# Side-chain swaps in a nanobody against a carboxypeptidase regulatory-like protein

The target is a carboxypeptidase regulatory-like domain-containing protein from Betaproteobacteria.

Target sequence: MIAAAIAASSLALSLNAFATPASHLPPIHRQGEVSYLSGGVGLSESDAIRHVAKAYPLELEFVLKAKPKAEYLANVKVQIKNAHDKTMLKTTATGPFLLAKLPAGKYTVIANREGMVRHRQVEIAASGHRRVVFEWTS

Starting nanobody, numbered sequentially along the chain: QVQLQESGGGLVQAGGSLRLSCAASGTTSGISNMGWYRQAPGKERELVAGISDEEITFYADSVKSRFTISRDNAKNTVYLQMNSLKPEDTAVYYCAALRGGPGRYDYWGQGTQVTVSS

Predicted structure:
Amino acid sequence: MIAAAIAASSLALSLNAFATPASHLPPIHRQGEVSYLSGGVGLSESDAIRHVAKAYPLELEFVLKAKPKAEYLANVKVQIKNAHDKTMLKTTATGPFLLAKLPAGKYTVIANREGMVRHRQVEIAASGHRRVVFEWTS
Amino acid sequence: QVQLQESGGGLVQAGGSLRLSCAASGTTSGISNMGWYRQAPGKERELVAGISDEEITFYADSVKSRFTISRDNAKNTVYLQMNSLKPEDTAVYYCAALRGGPGRYDYWGQGTQVTVSS
């Protein structure tokens, strides 16, 4: 086979220039005062979410501490409660990321993976970004 | 521009192993996620395994425990160790890499054929 064909494939080139911007973001949903998106299964969706994460007050990530390397988890059940124990969001994260816009205040974030529950307290300011990583070992 | 060069495909009997490699060259700064997709005849291309620049991995359920992805950031190379291969793993395997920043780009290799015979 021809070196030229390989060169054309190296160009392949034009594929290079066709990368798929923001179009890979998962849809935005709303529950009451909270807008959120979740996803990140796949290289492009994961990358797209990570690029917009700073625009959200809250970023949740879900990870299994596995060997030899950590793994992203999906299907974690998420509940976010405000300081008055009111549920602001209850959903299942469809991938390893969940980004949420919610009012400033103090919150408890509850992540439940297959019955293994983790809690984190976070304070959301009027501006800025909080990244919370939930880890499980098995 | 980023070029991806794949190697390691071929014909193997069920139960066997193959190791795929994919080296990225060119303007490689800013590459974030790398990984492998596959496409069997008549099927949609699917993610097989991915690895972030923080080396956090993802695997399709159909390959978990049998395939292991790794990356050598110094060489901008990603590897896929495929063990316990099954006929349903037969596909063209494509390396993919993402470079972040404005206008983010997906780069793809030419594909390498993996054929698993019974």

Every structure here, like every gain, loss or tie in binding, is a computational estimate rather than a measurement.

## G50A+A96M

Problem: Would G50A+A96M hurt how the starting nanobody sticks to the target?

Solution: Yes, it is predicted to hurt badly, so the starting design stays. Binder G50 in CDR2 and A96 in CDR3 each graze target L43, and after the swaps the nanobody cannot be placed reliably. There may be little spare room around that leucine, though either swap could be responsible.

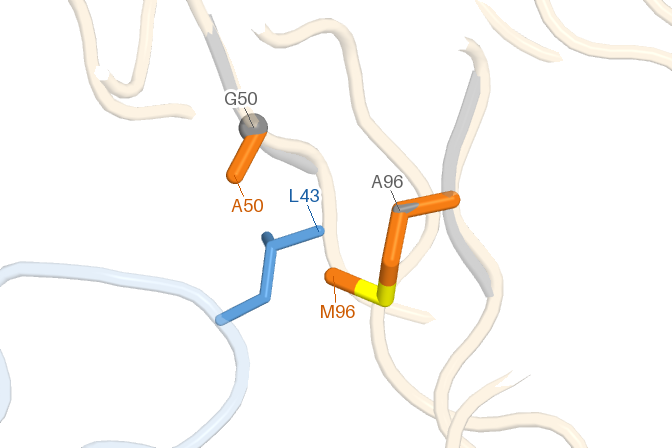
G50A+A96M near target L43, laid onto the earlier pose, with old side chains gray, new ones orange and target residues blue. Only one of the repeated predictions is pictured each time, with dashes for its possible hydrogen bonds; the text goes by what most predictions agree on, which may be fewer bonds.

## S32H+D106A

Problem: Does S32H+D106A bind more tightly or more loosely than the best design so far?

Solution: Far more loosely, by prediction, and the pair is dropped. Binder S32 in CDR1 hydrogen-bonds to target D47, and binder D106 in CDR3 to target T20 and S44. The candidate has no dependable pose. Alanine's side chain cannot hydrogen-bond and histidine is much bulkier than serine, so either may disrupt these polar contacts.

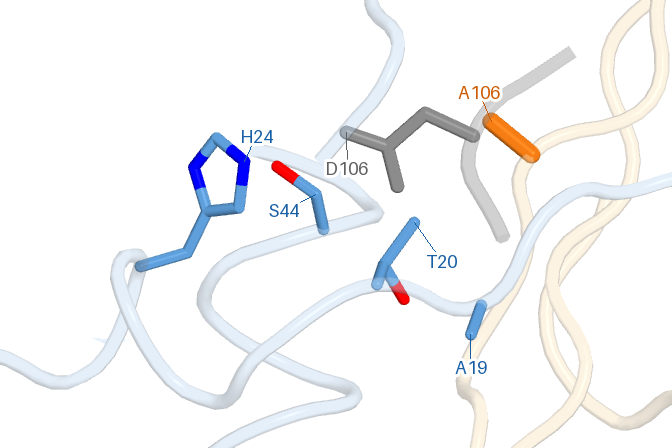
D106A with target A19, T20, H24 and S44.

## T57V

Problem: Can you tell whether T57V improves or worsens binding?

Solution: It improves predicted binding and is carried forward. Binder T57 in CDR2 rests against target K69 and pairs its backbone with that of target A70 and Y72. Valine keeps these contacts, gives up a further hydrogen bond to A70, and adds packing against target E71. With a methyl replacing the hydroxyl, packing seems worth more here than the lost bond.

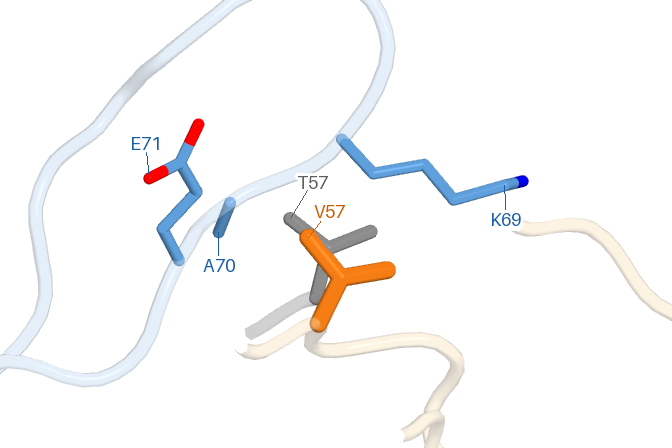
T57V with target K69, A70 and E71.

## N33Y+I56W

Problem: Would N33Y+I56W weaken the nanobody's hold?

Solution: Yes, a large loss is predicted, and neither swap is kept. Binder N33 in CDR1 touches target L43 and hydrogen-bonds to its backbone, while binder I56 in CDR2 lies along target A70, E71 and Y72. With both aromatics in place, no convincing complex emerges. One or both rings may be too large to fit.

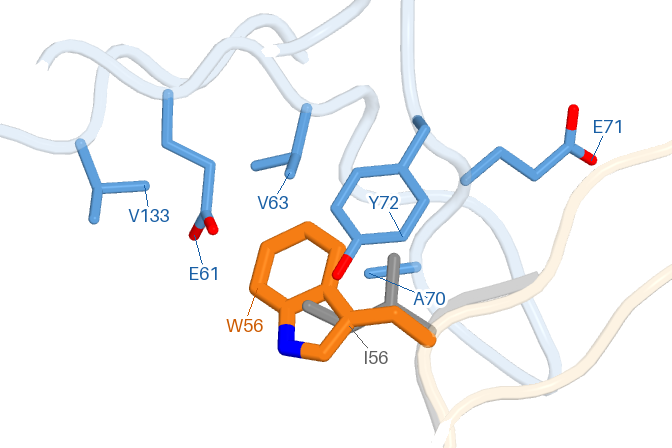
I56W, laid onto the earlier pose, near target V63, A70, E71 and Y72.

## G35M

Problem: Is the G35M candidate a tighter or looser binder than the best design so far?

Solution: It is expected to be much looser, so glycine stays. Binder G35 in CDR1 only brushes target L43, yet methionine here is enough to leave the binding pose unresolved. Glycine probably leaves space that the interface or the nanobody's own fold needs.

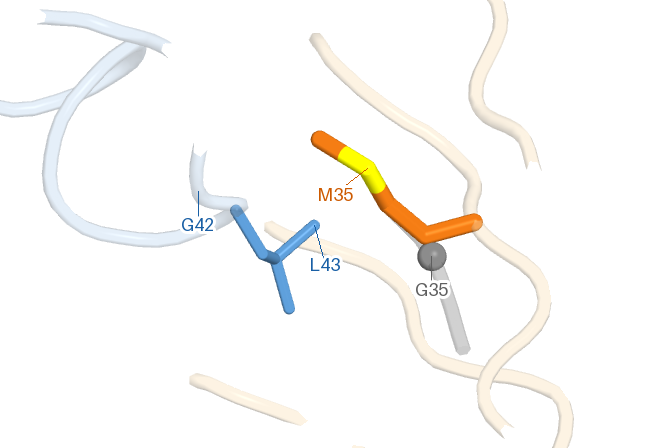
G35M with target G42 and L43.

## Y105A

Problem: Does Y105A improve or worsen binding?

Solution: Neither; the prediction looks neutral, and tyrosine stays. Binder Y105 in CDR3 lies against target A19, T20 and P21, whereas alanine makes no lasting contact. The contacts do not explain why losing the ring costs so little in this design.

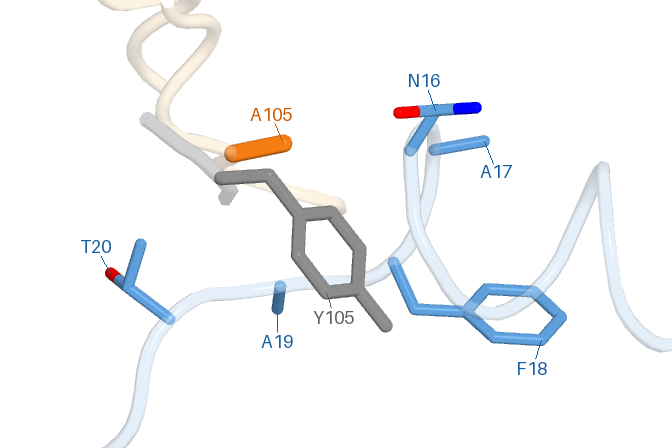
Y105A, with the old binder laid onto the new pose, near target A17, F18, A19 and T20.

## G35I+G101D

Problem: Would G35I+G101D hurt binding?

Solution: Yes, the computed loss is severe, and both glycines remain. Binder G35 lightly touches target L43, and binder G101 in CDR3 lightly touches target H51. The candidate finds no reliable pose. Crowding at binder position 35 would agree with G35M, but the added aspartate may also contribute.

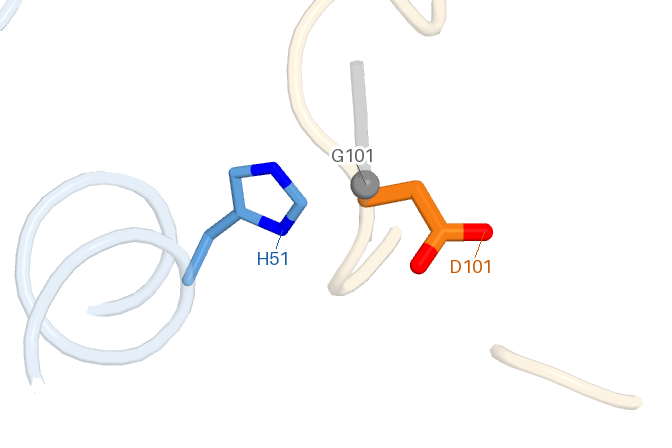
G101D, laid onto the earlier pose, beside target H51.

## I56L+L98N

Problem: Does I56L+L98N hold the target more tightly or more loosely?

Solution: Much more loosely in the model, so both swaps are discarded. Binder I56 contacts the target loop from A70 to Y72, and binder L98 in CDR3 leans on target D47. No trustworthy pose remains afterwards. Leucine moves a branch point and asparagine makes a hydrophobic position polar, either of which might spoil the packing.

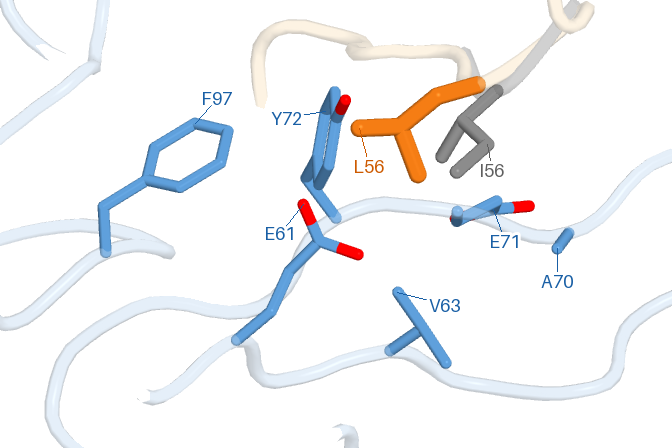
I56L, laid onto the earlier pose, near target V63, A70, E71 and Y72.

## G35S+D106E

Problem: Can you tell whether G35S+D106E makes binding better or worse?

Solution: It worsens predicted binding and is set aside. Binder S35 grazes target L43 as glycine does. Binder E106 hydrogen-bonds to target S44, as aspartate does, and also packs against it, but loses the backbone bond to target T20. The binder's framework Y37 also stops packing against target L43. Even small additions may shift this region, though the two effects cannot be separated.

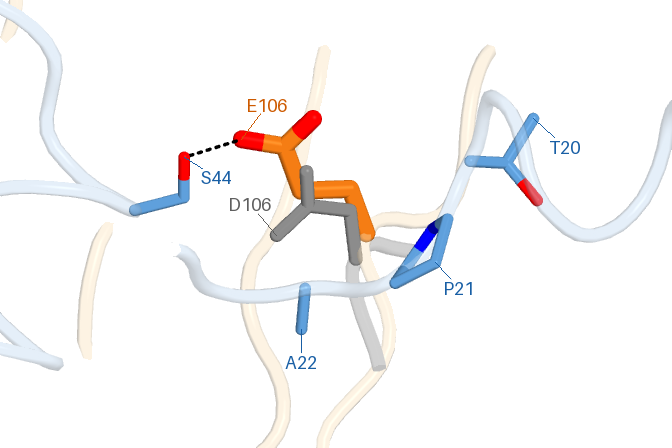
D106E with target T20, P21, A22 and S44.

## N33I+S52N

Problem: Would N33I+S52N hurt how the nanobody sticks?

Solution: No, it is actually predicted to help, and both swaps join T57V. Binder I33 gives up asparagine's hydrogen bond to the backbone of target L43 but still packs against that residue. In CDR2, binder S52 only skims target R50 and Y72, whereas N52 hydrogen-bonds to Y72.

Binder L47 and F58 also gain packing against target L43, with F58 reaching target G42 too. A more hydrophobic setting for the leucine and the new polar bond may both contribute.

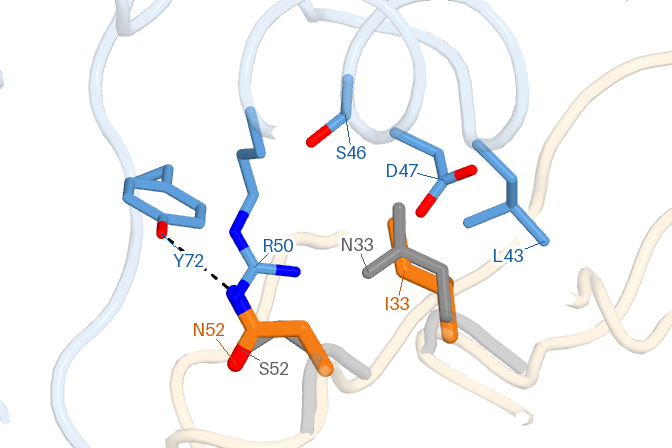
N33I+S52N with target L43, S46, D47, R50 and Y72.

## F58Y+R99Y

Problem: Does F58Y+R99Y bind more tightly or more loosely than the best design so far?

Solution: More tightly, by prediction, and both swaps are kept. Binder F58 in CDR2 sits against target G42, L43 and Y72. Tyrosine keeps L43 and Y72, and trades G42 for packing and a hydrogen bond with target S46. In CDR3, binder R99 has no stable contact, and Y99 just brushes target D47.

Elsewhere, binder E54 gains a salt bridge to target R50, binder I56 reaches target V63, and binder R104 pairs backbones with target A22. The added hydroxyl of Y58 is a plausible cause, but neither swap is tested alone.

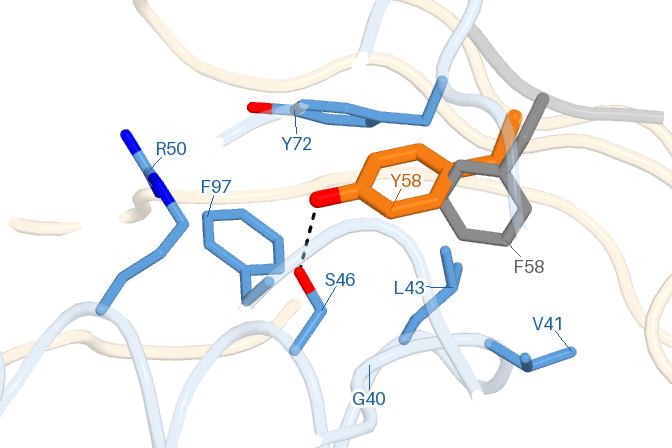
F58Y with target L43, S46, R50 and Y72.

## Y105M

Problem: Does Y105M improve binding or worsen it?

Solution: It worsens computed binding, so tyrosine stays. Binder Y105 covers target A19, T20 and P21, while methionine scarcely reaches A19 and T20. Binder R104 loses its backbone bond to target A22, and binder D106 its packing there. The ring may steady CDR3 in this design, although the neutral Y105A in an earlier one suggests it is not always needed.

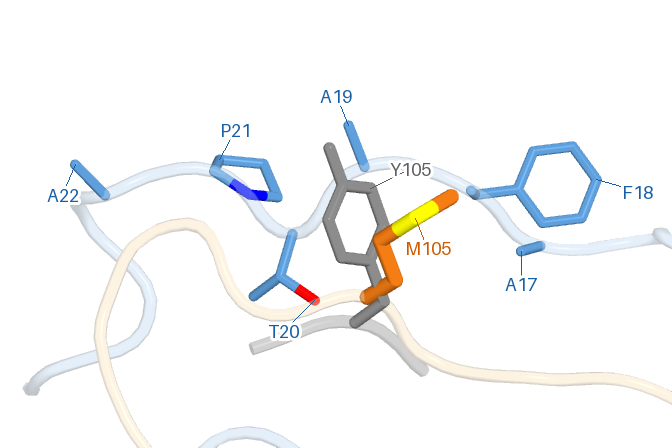
Y105M with target A19, T20, P21 and A22.

## D53S

Problem: Would D53S weaken binding?

Solution: Yes, it is predicted to, and aspartate is retained. Binder D53 in CDR2 forms a salt bridge with R50 on the target helix. Serine still hydrogen-bonds to that arginine but is uncharged, so this lone swap suggests that the negative charge itself matters.

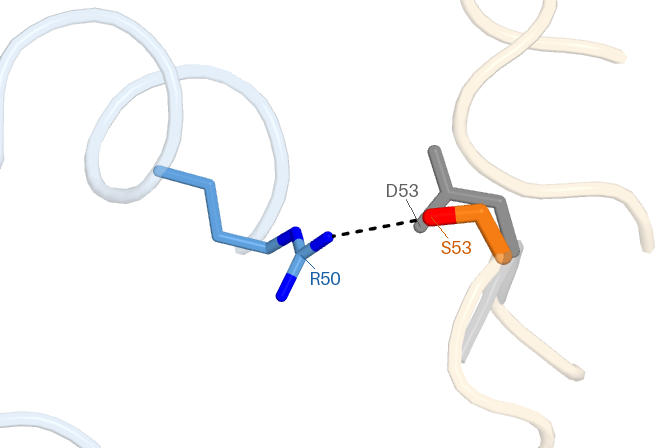
D53S beside target R50.

## Y59H+Y105S

Problem: Does Y59H+Y105S tighten or loosen the nanobody's grip?

Solution: It loosens the modelled grip and is not adopted. Binder Y59 in CDR2 packs against target E71, and histidine keeps that contact while adding hydrogen bonds. Binder S105, however, loses tyrosine's hold on target A19 through P21.

Although binder L47 gains contact with target G42, binder E54 loses its bridge to target R50, and binder Y58 loses its packing with target L43 and its bond to S46. The losses appear to outweigh the gains, with neither swap isolated as the cause.

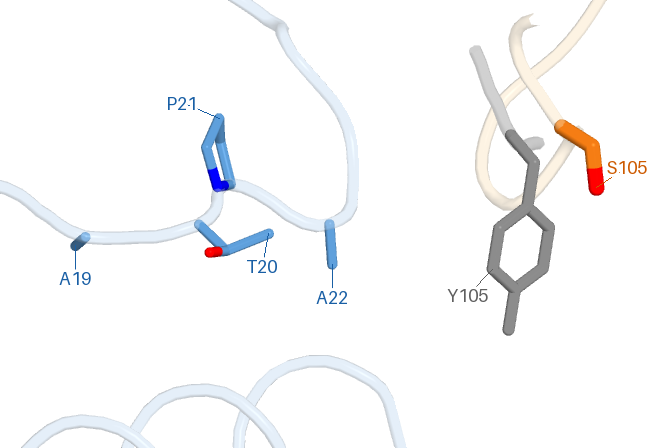
Y105S with target A19, T20, P21 and A22.

## I56V+Y99K

Problem: Can you tell whether I56V+Y99K helps or harms binding?

Solution: It harms predicted binding, and the pair is dropped. The shorter binder V56 keeps isoleucine's contacts with target A70 through Y72 but misses target V63. Binder K99, like tyrosine, only grazes target D47. Again binder E54 loses its bridge to target R50, and binder Y58 its packing with target L43 and bond to S46. Valine's shorter reach may matter, but lysine could share the blame.

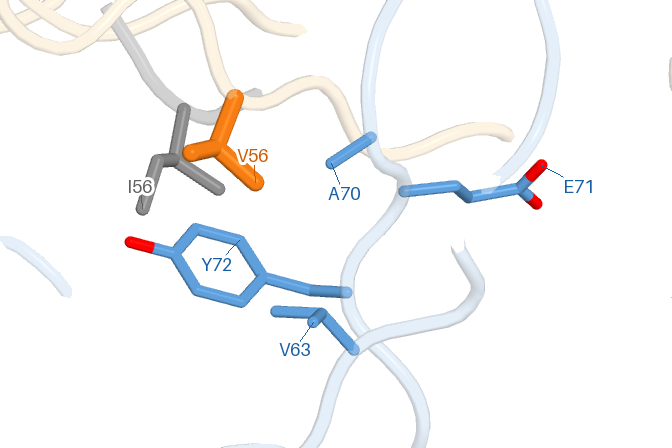
I56V with target V63, A70, E71 and Y72.

## Y105R

Problem: Would Y105R hurt the nanobody's hold on the target?

Solution: Yes, it is expected to hurt, so tyrosine remains. Arginine makes no persistent contact where binder Y105 meets target A19 through P21. The backbone bonds from binder R104 to target A22 and binder D106 to target T20 disappear, as does the bridge from binder E54 to target R50. As with methionine, a long flexible chain seems to unsettle its CDR3 neighbours in this design.

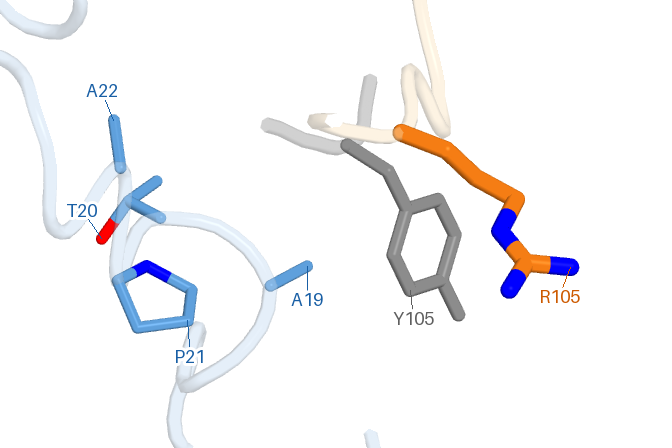
Y105R with target A19, T20, P21 and A22.

## N33I+S52N+T57V+F58Y+R99Y

The best design overall carries these swaps and is predicted to bind far better than the start, with a confidently modelled interface.

Final sequence: QVQLQESGGGLVQAGGSLRLSCAASGTTSGISIMGWYRQAPGKERELVAGINDEEIVYYADSVKSRFTISRDNAKNTVYLQMNSLKPEDTAVYYCAALYGGPGRYDYWGQGTQVTVSS

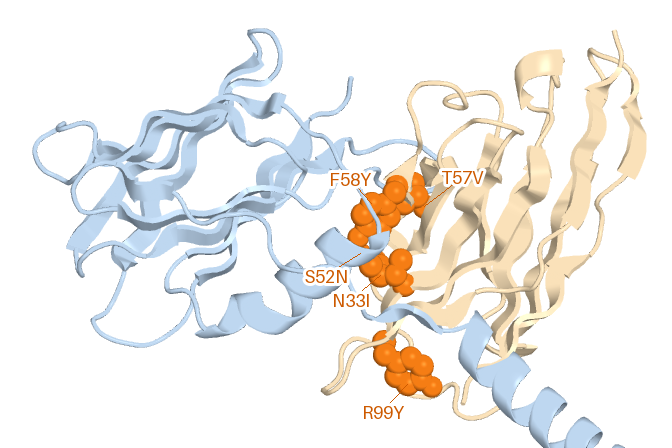
The whole final complex, with the target pale blue, the binder pale orange and side chains that differ from the start as orange spheres.

## What this target wants from a binder

Around target L43, the predictions favor hydrophobic and aromatic packing from binder I33, Y37, L47, Y58 and L98. Polar contacts border this patch: binder Y58 bonds to target S46, binder N52 to target Y72, and binder S32 to target D47.

Along the target loop from K69 to Y72, they favor beta-branched hydrophobic residues, with binder I56 also reaching target V63 and binder V57 pairing backbones with the loop. Acidic binder D53, E54 and E55 complement target R50, R131 and K69, though only D53 is tested.

In CDR3, the favored design has binder R104 bridging to target D47 and binder D106 bonding to target T20 and S44. Tyrosine is preferred at binder position 105 in the final design, although alanine ties with it earlier.

The predictions argue against bulk at binder position 35, loss of charge at 53, and methionine or arginine at 105. Less certainly, since the swaps come in pairs, they discourage enlarging binder G50 or A96, putting large rings at 33 or 56, and replacing S32, I56, L98 or D106.